The target was adenosylcobinamide kinase from Thermoanaerobacteraceae, an enzyme of cobalamin biosynthesis. The site addressed by the nanobody (VHH) binder consisted mainly of helices and their neighbouring loops. Structures were modelled, and the effect of each substitution on binding was computed rather than measured.

Target sequence: MVSGYRRELHPLGHKEDSLFPRVKAGLNHFILVTGGARSGKSRFAESLLREEPEVLYLATAVITDAEMEERIKAHRSRRPRHWRTLEEPEELLRVLEQVPSDRALLLDCLGIWVSNLLVAGREAKEIEEQARELVAALRQREGRTVVVTSEVGMGLVPTSASGRVYRDLLGSINQMLAQAADMAYLVVCGLPVQIKP

Starting nanobody: QLQLVESGGGLVQPGGSLRLSCEASGFIIFEYETYWYRQAPGKQRELVAFISTGGRTKYADSVKGRFTISRDNAKNTVYLQMNSLRPEDTAIYYCVTRRIEGPFPPIYWGKGTPVTVSS

This is the structural model for those sequences.
């Protein structure tokens, strides 16, 4: 047994028991997956849910052109047929209210979600507040929840004002996600590196 | 230097038609996804119509069959044809472009063109 749940502290042998509440099934239920473009992060995130009996795949991208359609076909052929796909570019909190809390969830991806809200004219401060509410809702889910986001802060600073707003905003939101997650991975060259715990 | 300019708004009676134009300056509009959003007083902006770089379109349920988005690449312009207008279509209409390329999708907004539908 890991005796790390008990400490020996007192000078003459008295120690205070560390009582841990019963850990819920799915202790690692909120998992953040980040990485650069074409890092393999979506494939890795999907692999974390392969054994779940029922998964909701919640996509934030709008599927409206032939190039995107071809990528979706390739992604769909990799996913198990019993996964359900829902597209919601903006109202993620509303969707989470309607999905069973114990249903496994793959949310793909928050980078596009932030961009969608900027297109819709939402202010960065409003987007940050919605993200805070979203993180709180994700933490309260009982089912395994994998959230994919993008790492966009390690490259050159964008030349456009909208690009700089996006970079800073998503970086801030990614910190909120990582702080709330039970586990976090950075996917590099198709290989996951666990960065939390 | 980079901008979108909407035009074609105005006052119209219910059942009437308007055509909105969105002309891009400083960039090539067909390299971008283009959105029409609208905002009524006291409401959040809502998506009205979308056209992808490849020409695929999508519409809000409230406007399907009445509104048509199109573009003229030679004029660097996207249009919104609005038919059978209703008072609830009253709003400021915004043209927005986004290019999903690289890690930082540039987004450009127009300043909006007002549309009023009343008898």
């Amino acid at each position: 047994m890991v005796s790390g749940y008990r400490r020996e502290l007192h000078p003459l042998g008295h120690k205070e028991d560390s009582l841990f509440p019963r850990v819920k099934a799915g202790l690692n239920h909120f998992i953040l997956v980040t990485g650069g473009a074409r890092s393999g992060k979506s494939r890795f995130a999907e692999s974390l849910l392969r054994e779940e009996p029922e998964v909701l795949y919640l996509a934030t991208a709008v599927i409206t052109d032939a190039e995107m359609e071809e990528r979706i076909k390739a992604h769909r052929s990799r996913r198990p047929r019993h996964w359900r796909t829902l597209e919601e570019p903006e109202e993620l909190l509303r969707v989470l209210e309607q999905v069973p809390s114990d249903r496994a969830l793959l949310l793909d991806c928050l980078g596009i979600w932030v961009s969608n809200l900027l297109v819709a004219g939402r202010e960065a401060k409003e987007i940050e507040e919605q993200a805070r509410e979203l993180v709180a809702a994700l933490r309260q889910r009982e089912g395994r929840t994998v959230v994919v986001t993008s790492e966009v802060g390690m490259g050159l600073v964008p030349t456009s004002a909208s690009g700089r707003v996006y970079r800073d905003l998503l970086g801030s939101i990614n910190q909120m996600l990582a702080q709330a997650a039970d586990m976090a991975y950075l996917v590099v060259c198709g290989l996951p590196v666990q960065i939390k715990p | 230097q980079l901008q979108l300019v909407e035009s074609g708004g105005g006052l119209v009676q219910p059942g009437g038609s308007l055509r909105l134009s969105c002309e891009a300056s400083g960039f090539i509009i067909f390299e971008y996804e283009t959105y029409w959003y609208r905002q009524a007083p006291g409401k959040q902006r809502e998506l009205v119509a979308f056209i992808s770089t490849g020409g695929r379109t999508k519409y809000a349920d409230s406007v399907k069959g009445r509104f048509t988005i199109s573009r003229d690449n030679a004029k660097n312009t996207v249009y919104l044809q609005m038919n059978s207008l209703r008072p609830e279509d009253t709003a400021i209409y915004y043209c927005v472009t986004r290019r999903i390329e690289g890690p930082f999708p540039p987004i450009y907004w127009g300043k909006g063109t007002p549309v009023t539908v009343s008898s």

Numbering is sequential along each chain and follows no antibody scheme. On the target, the site included a helix bearing I112, S115, N116, L118 and V119, a second bearing S162, G163, Y166 and R167, loop residues from V152 to S160, and the segment around T64.

## Trial 1: F104→D

In the starting design, which was the first incumbent, CDR3 residue F104 rested against target V152, P158 and R167. F104→D was evaluated for its effect on binding, and the prediction was strongly unfavorable. The variant could not be placed reliably on the target. Aspartate might have paired with R167, but a small, charged group was probably a poor replacement for a ring covering nonpolar surface.

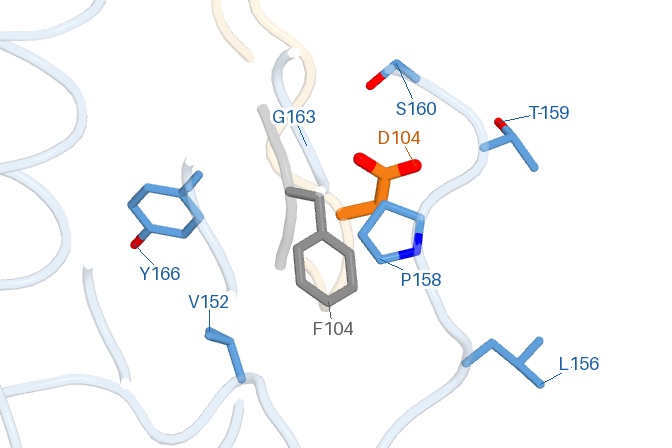
F104→D near target V152, P158 and Y166, with the old side chain in gray, the new one in orange and target residues in blue. Dashes in these pictures mark polar contacts in a single prediction; the text counts only contacts that most of the models share.

## Trial 2: R98→I

R98, in CDR3, hydrogen-bonded to target S115 and N116 and lay against V119. With R98→I, the binder was predicted to bind much less readily. No dependable model of the complex emerged. The isoleucine side chain cannot form hydrogen bonds, which suggested that the starting interface relied on those made by arginine.

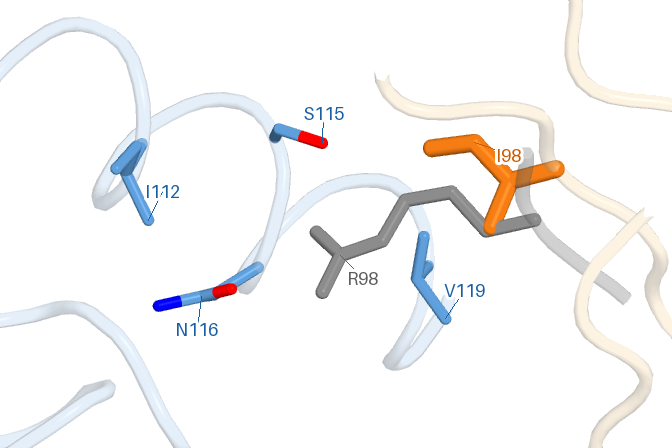
R98→I beside target I112, S115, N116 and V119.

## Trial 3: I107→T

The side chain of CDR3 residue I107 met target L118 and V119, while its backbone hydrogen-bonded to S162. Under I107→T, predicted affinity moved sharply downward, and the binding orientation became uncertain. Threonine keeps the β-branch but is smaller and more polar, so it probably covered this hydrophobic patch poorly.

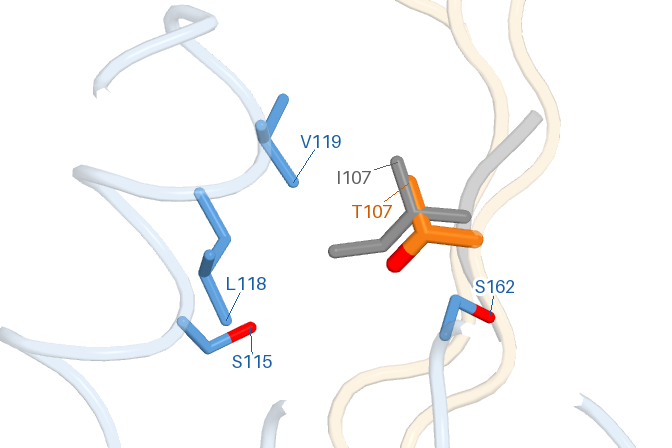
I107→T with target S115, L118, V119 and S162.

## Trial 4: R98→Y

When R98→Y was introduced into the incumbent, replacing the arginine that engaged target S115, N116 and V119, modelled binding was greatly weakened. No trustworthy contacts could be assigned. Tyrosine can donate a hydrogen bond, but its rigid ring may have been unable to put the hydroxyl where the flexible arginine had reached.

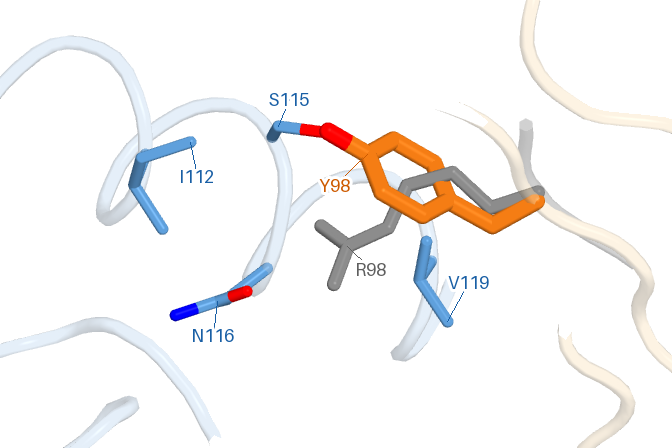
R98→Y, laid onto the earlier design's pose, near target S115, N116 and V119.

## Trial 5: I107→L

I107→L exchanged the binder residue lying on target L118 and V119 for its isomer. The computed result was a large loss of binding, with no well-defined complex. Since size and hydrophobicity were nearly conserved, the position of the side-chain branch appeared to matter.

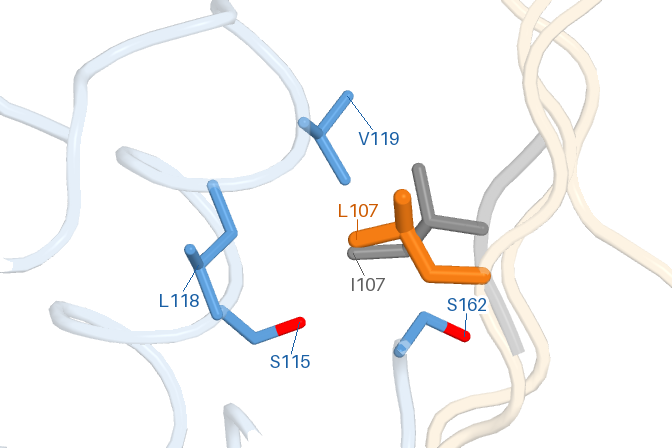
I107→L next to target L118, V119 and S162.

## Trial 6: R98→N

R98→N put a short amide in place of the binder arginine bonded to target S115 and N116. Its predicted effect on binding was unfavorable, and the variant's placement remained unresolved. Asparagine is polar, but may have lacked the reach or geometry to preserve those bonds.

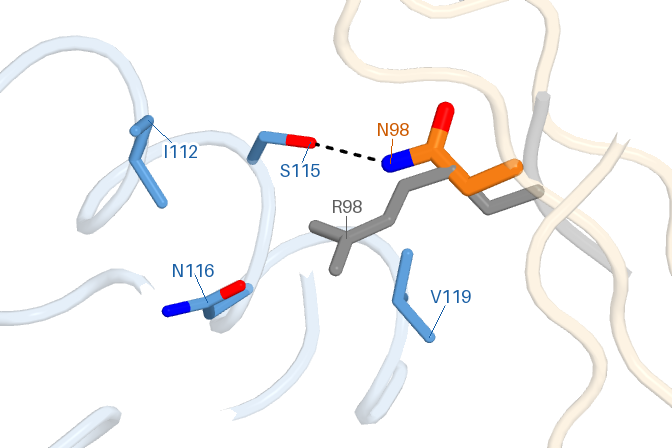
R98→N facing target S115, N116 and V119.

## Trial 7: R56→F

In CDR2, R56 leaned on target D65 and formed a salt bridge with E69. Carrying R56→F, the binder was expected to bind about as before, and the incumbent was retained. The ring lay against target T64 and D65. Either the salt bridge had contributed little, or the new packing offset its loss.

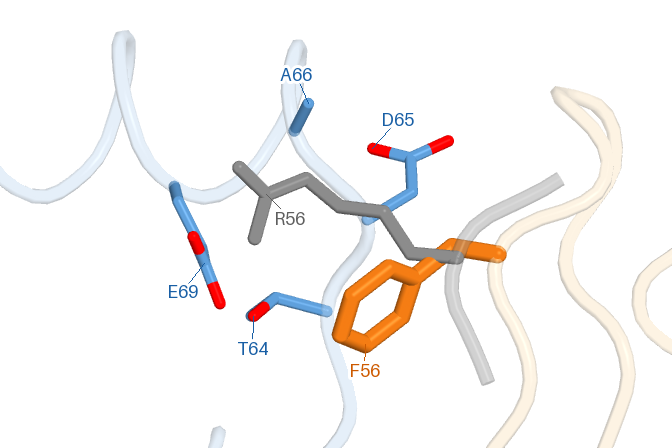
R56→F alongside target T64, D65, A66 and E69.

## Trial 8: R98→Q

R98→Q placed a longer amide at the binder position contacting target S115, N116 and V119. Computed affinity fell steeply, and no credible bound arrangement was found. Polarity and added length apparently could not stand in for the guanidinium group in this design. Why glutamine fared worse than asparagine was unclear.

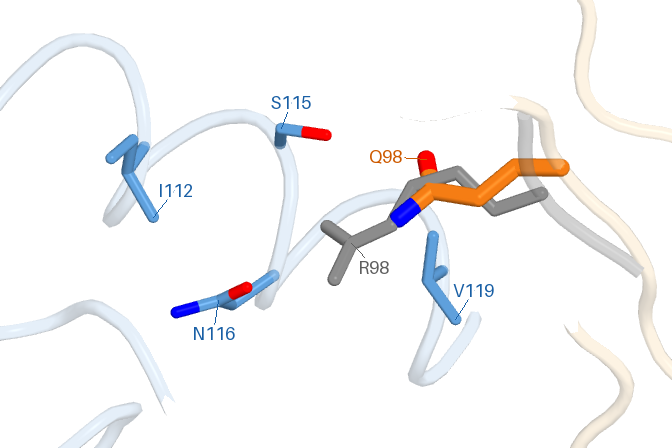
R98→Q with target I112, S115, N116 and V119.

## Trial 9: R56→G

When R56→G removed the CDR2 side chain that touched target D65 and E69, predicted binding improved, and the variant became the incumbent. Glycine only grazed target T64, but its neighbours engaged target D65: T57 and Y59 through hydrogen bonds from their backbones, and K58 through packing. Binder S52 gave up its hydrogen bond and packing with T64. Because bulky phenylalanine had been neutral, the likely cause was extra room or backbone freedom that let the segment settle differently.

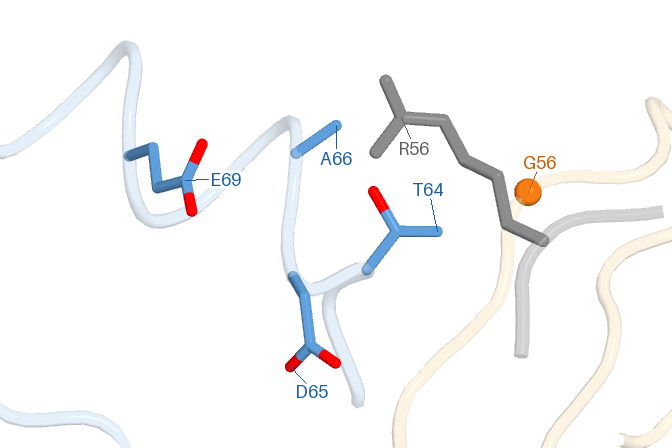
R56→G near target T64, D65, A66 and E69.

## Trial 10: I107→L in the G56 background

I107→L was tried in the new incumbent, again replacing the isoleucine against target L118 and V119. The prediction was a loss of binding. Leucine held no persistent contact, binder W109 lost a hydrogen bond to the target L118 backbone, and binder F104 came away from target V152 and R167. A small mismatch in shape thus seemed to unsettle residues on both sides.

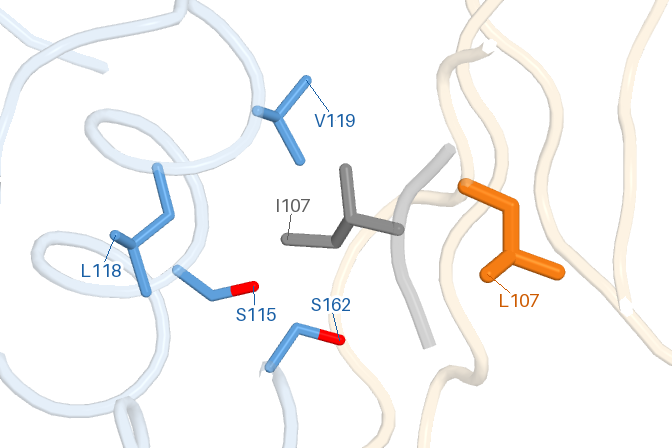
I107→L amid target S115, L118, V119 and S162.

## Trial 11: I100→W

CDR3 residue I100 had no lasting contact with the target. I100→W was assessed for its effect on binding, and the prediction was strongly favorable, so it was carried forward with G56. Tryptophan reached target I112, S115 and Y166, while binder P103 gained contact with target V152 and binder P105 with S115. The broad indole probably filled a space between the two helices that isoleucine could not span.

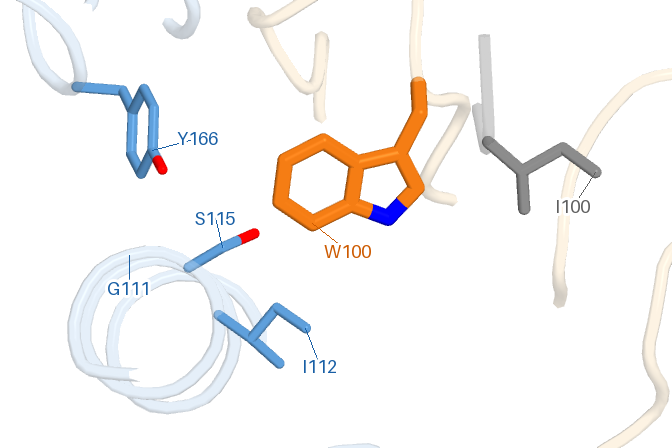
I100→W beside target G111, I112, S115 and Y166.

## Trial 12: P105→I

P105, in CDR3, sat against target S115 and Y166. With P105→I, the binder was predicted to bind less readily. Isoleucine kept only the Y166 contact, which binder W100 now lost, and binder F104 traded target V152 and R167 for L156. The proline ring probably held the loop in a shape that positioned both aromatic residues.

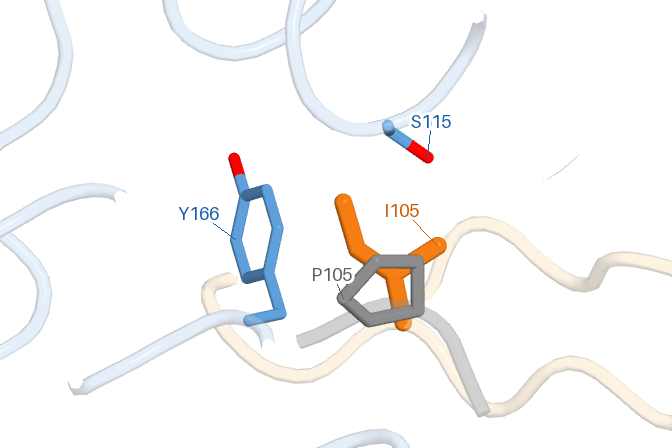
P105→I with target S115 and Y166.

## Trial 13: I107→Y

Under I107→Y, which replaced the binder's aliphatic contact with target L118 and V119, modelled affinity dropped markedly. Tyrosine still touched both residues and S162, but the backbone hydrogen bond to S162 disappeared. So did the bonds from binder W109 to target L118 and binder T57 to target D65, along with W100's packing on Y166, although W109 newly met target G121. The larger ring seemed to fit only by displacing the binder.

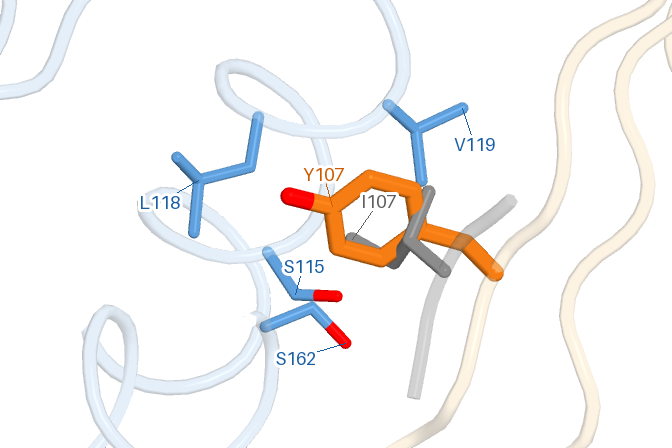
I107→Y next to target L118, V119 and S162.

## Trial 14: P106→V

CDR3 residue P106 only brushed target S160 and S162. When P106→V was introduced, predicted binding was greatly improved, and valine joined G56 and W100 in the incumbent. It packed against S160, the backbone of binder P105 formed hydrogen bonds with target S162 and G163, and binder F104 gained contact with G163. Releasing this proline's constraint probably let the main chain approach the start of the target helix.

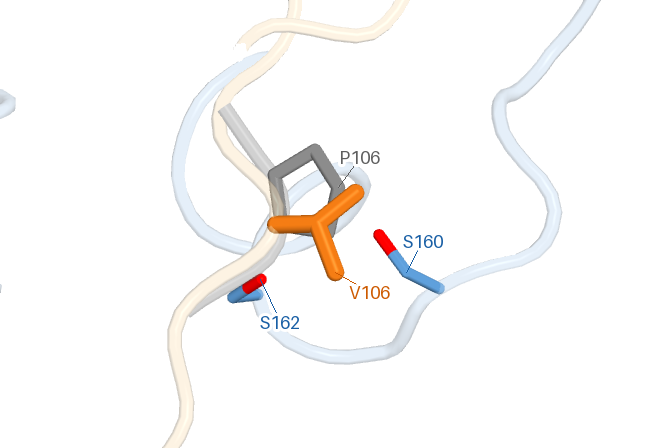
P106→V near target S160 and S162.

## Trial 15: S52→T

By this stage, CDR2 residue S52 made only marginal contact with target T64. The binding prediction for S52→T was essentially no change, and serine was kept. Threonine was equally peripheral, while binder K58 gained contact with T64 and lost a salt bridge to target E87. These shifts may have cancelled out.

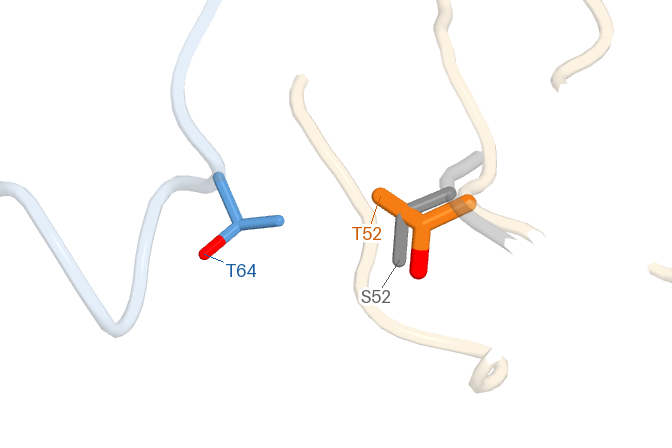
S52→T beside target T64.

## Trial 16: R98→S

R98→S shortened the binder side chain that still bonded to target S115 and N116 and lay on V119. Its computed effect on binding was neutral, and the incumbent kept arginine. Serine scarcely reached S115 and V119, so its contacts did not explain the tolerance. The substitutions accumulated by then may have made arginine dispensable, but serine was never tried in the starting design, so residue and background effects could not be separated.

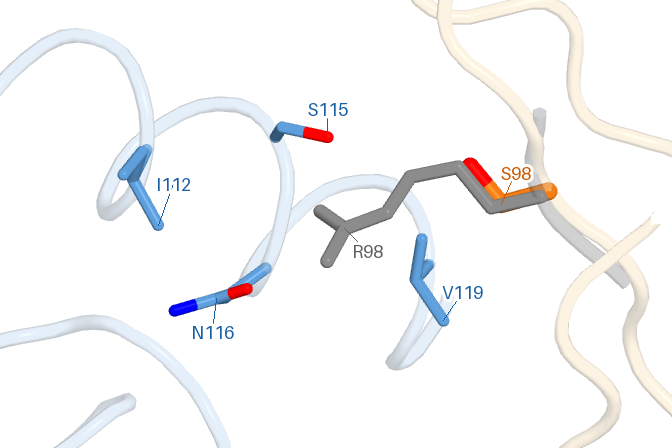
R98→S facing target I112, S115, N116 and V119.

## Trial 17: V96→W

V96, at the base of CDR3, touched target V119. Bearing V96→W, the binder was expected to bind far less readily. Tryptophan contacted target V119 and A120, binder R45 bonded to the A120 backbone, and binder R98 packed against target S115, but framework Y37 lost its hold on V119. Crowding around V119 probably outweighed the added contacts.

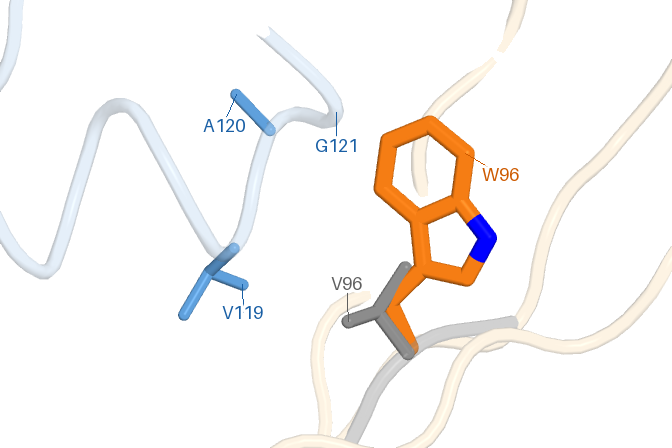
V96→W with target V119, A120 and G121.

## Trial 18: V96→I

Under V96→I, which slightly enlarged the binder side chain resting on target V119, predicted affinity hardly moved, and the incumbent stood. Isoleucine kept the same contact and added none. The position apparently had room for an extra carbon but gained nothing from it.

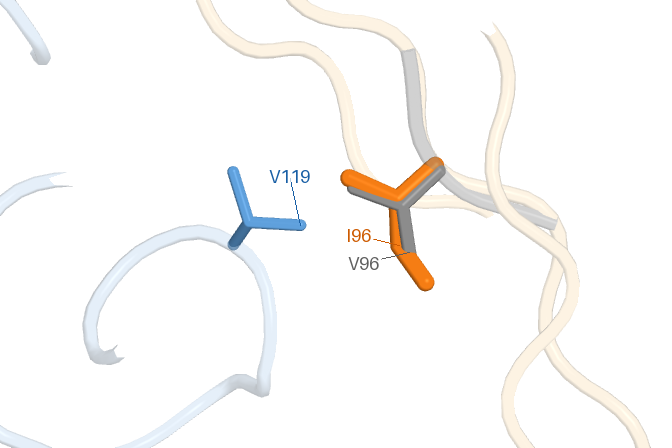
V96→I next to target V119.

## The final design and the target's preferences

The best design was that of trial 14, combining R56→G, I100→W and P106→V. Its interface was modelled with confidence, and its predicted binding was far better than that of the starting nanobody.

Final sequence: QLQLVESGGGLVQPGGSLRLSCEASGFIIFEYETYWYRQAPGKQRELVAFISTGGGTKYADSVKGRFTISRDNAKNTVYLQMNSLRPEDTAIYYCVTRRWEGPFPVIYWGKGTPVTVSS

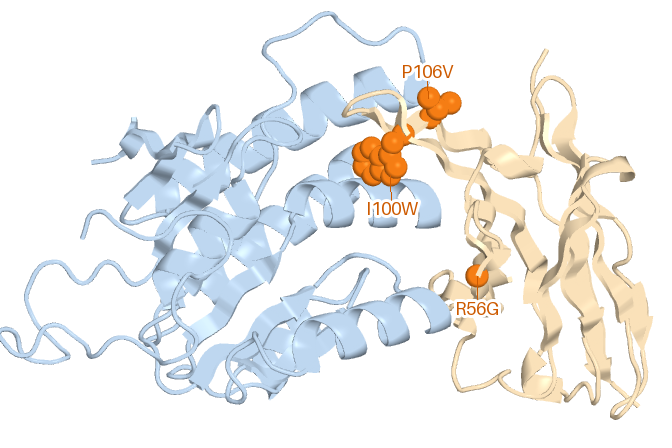
The whole final complex, with the target in pale blue, the binder in pale orange and the side chains that differ from the start as orange spheres.

The predictions favored a binder that enclosed target L118 and V119 with closely fitted side chains, supplied by Y35, Y37, V96, I107 and W109. Position 107 preferred isoleucine to threonine, leucine or tyrosine, and position 96 accepted valine or isoleucine but not tryptophan. Arginine at 98, bonded to target S115 and N116, was the safest choice, although the improved design tolerated serine.

Large aromatic residues were favored at binder position 100, against target S115 and Y166, and at 104, against V152, P158 and R167. Loop shape appeared to matter as well, with proline preferred at 105, valine at 106 and glycine at 56, near where binder K58 finally met target V62 and E87. The changes to avoid, on these predictions, were a small acidic residue at 104, loss of the proline at 105, and bulky rings at 96 or 107 that crowded target V119.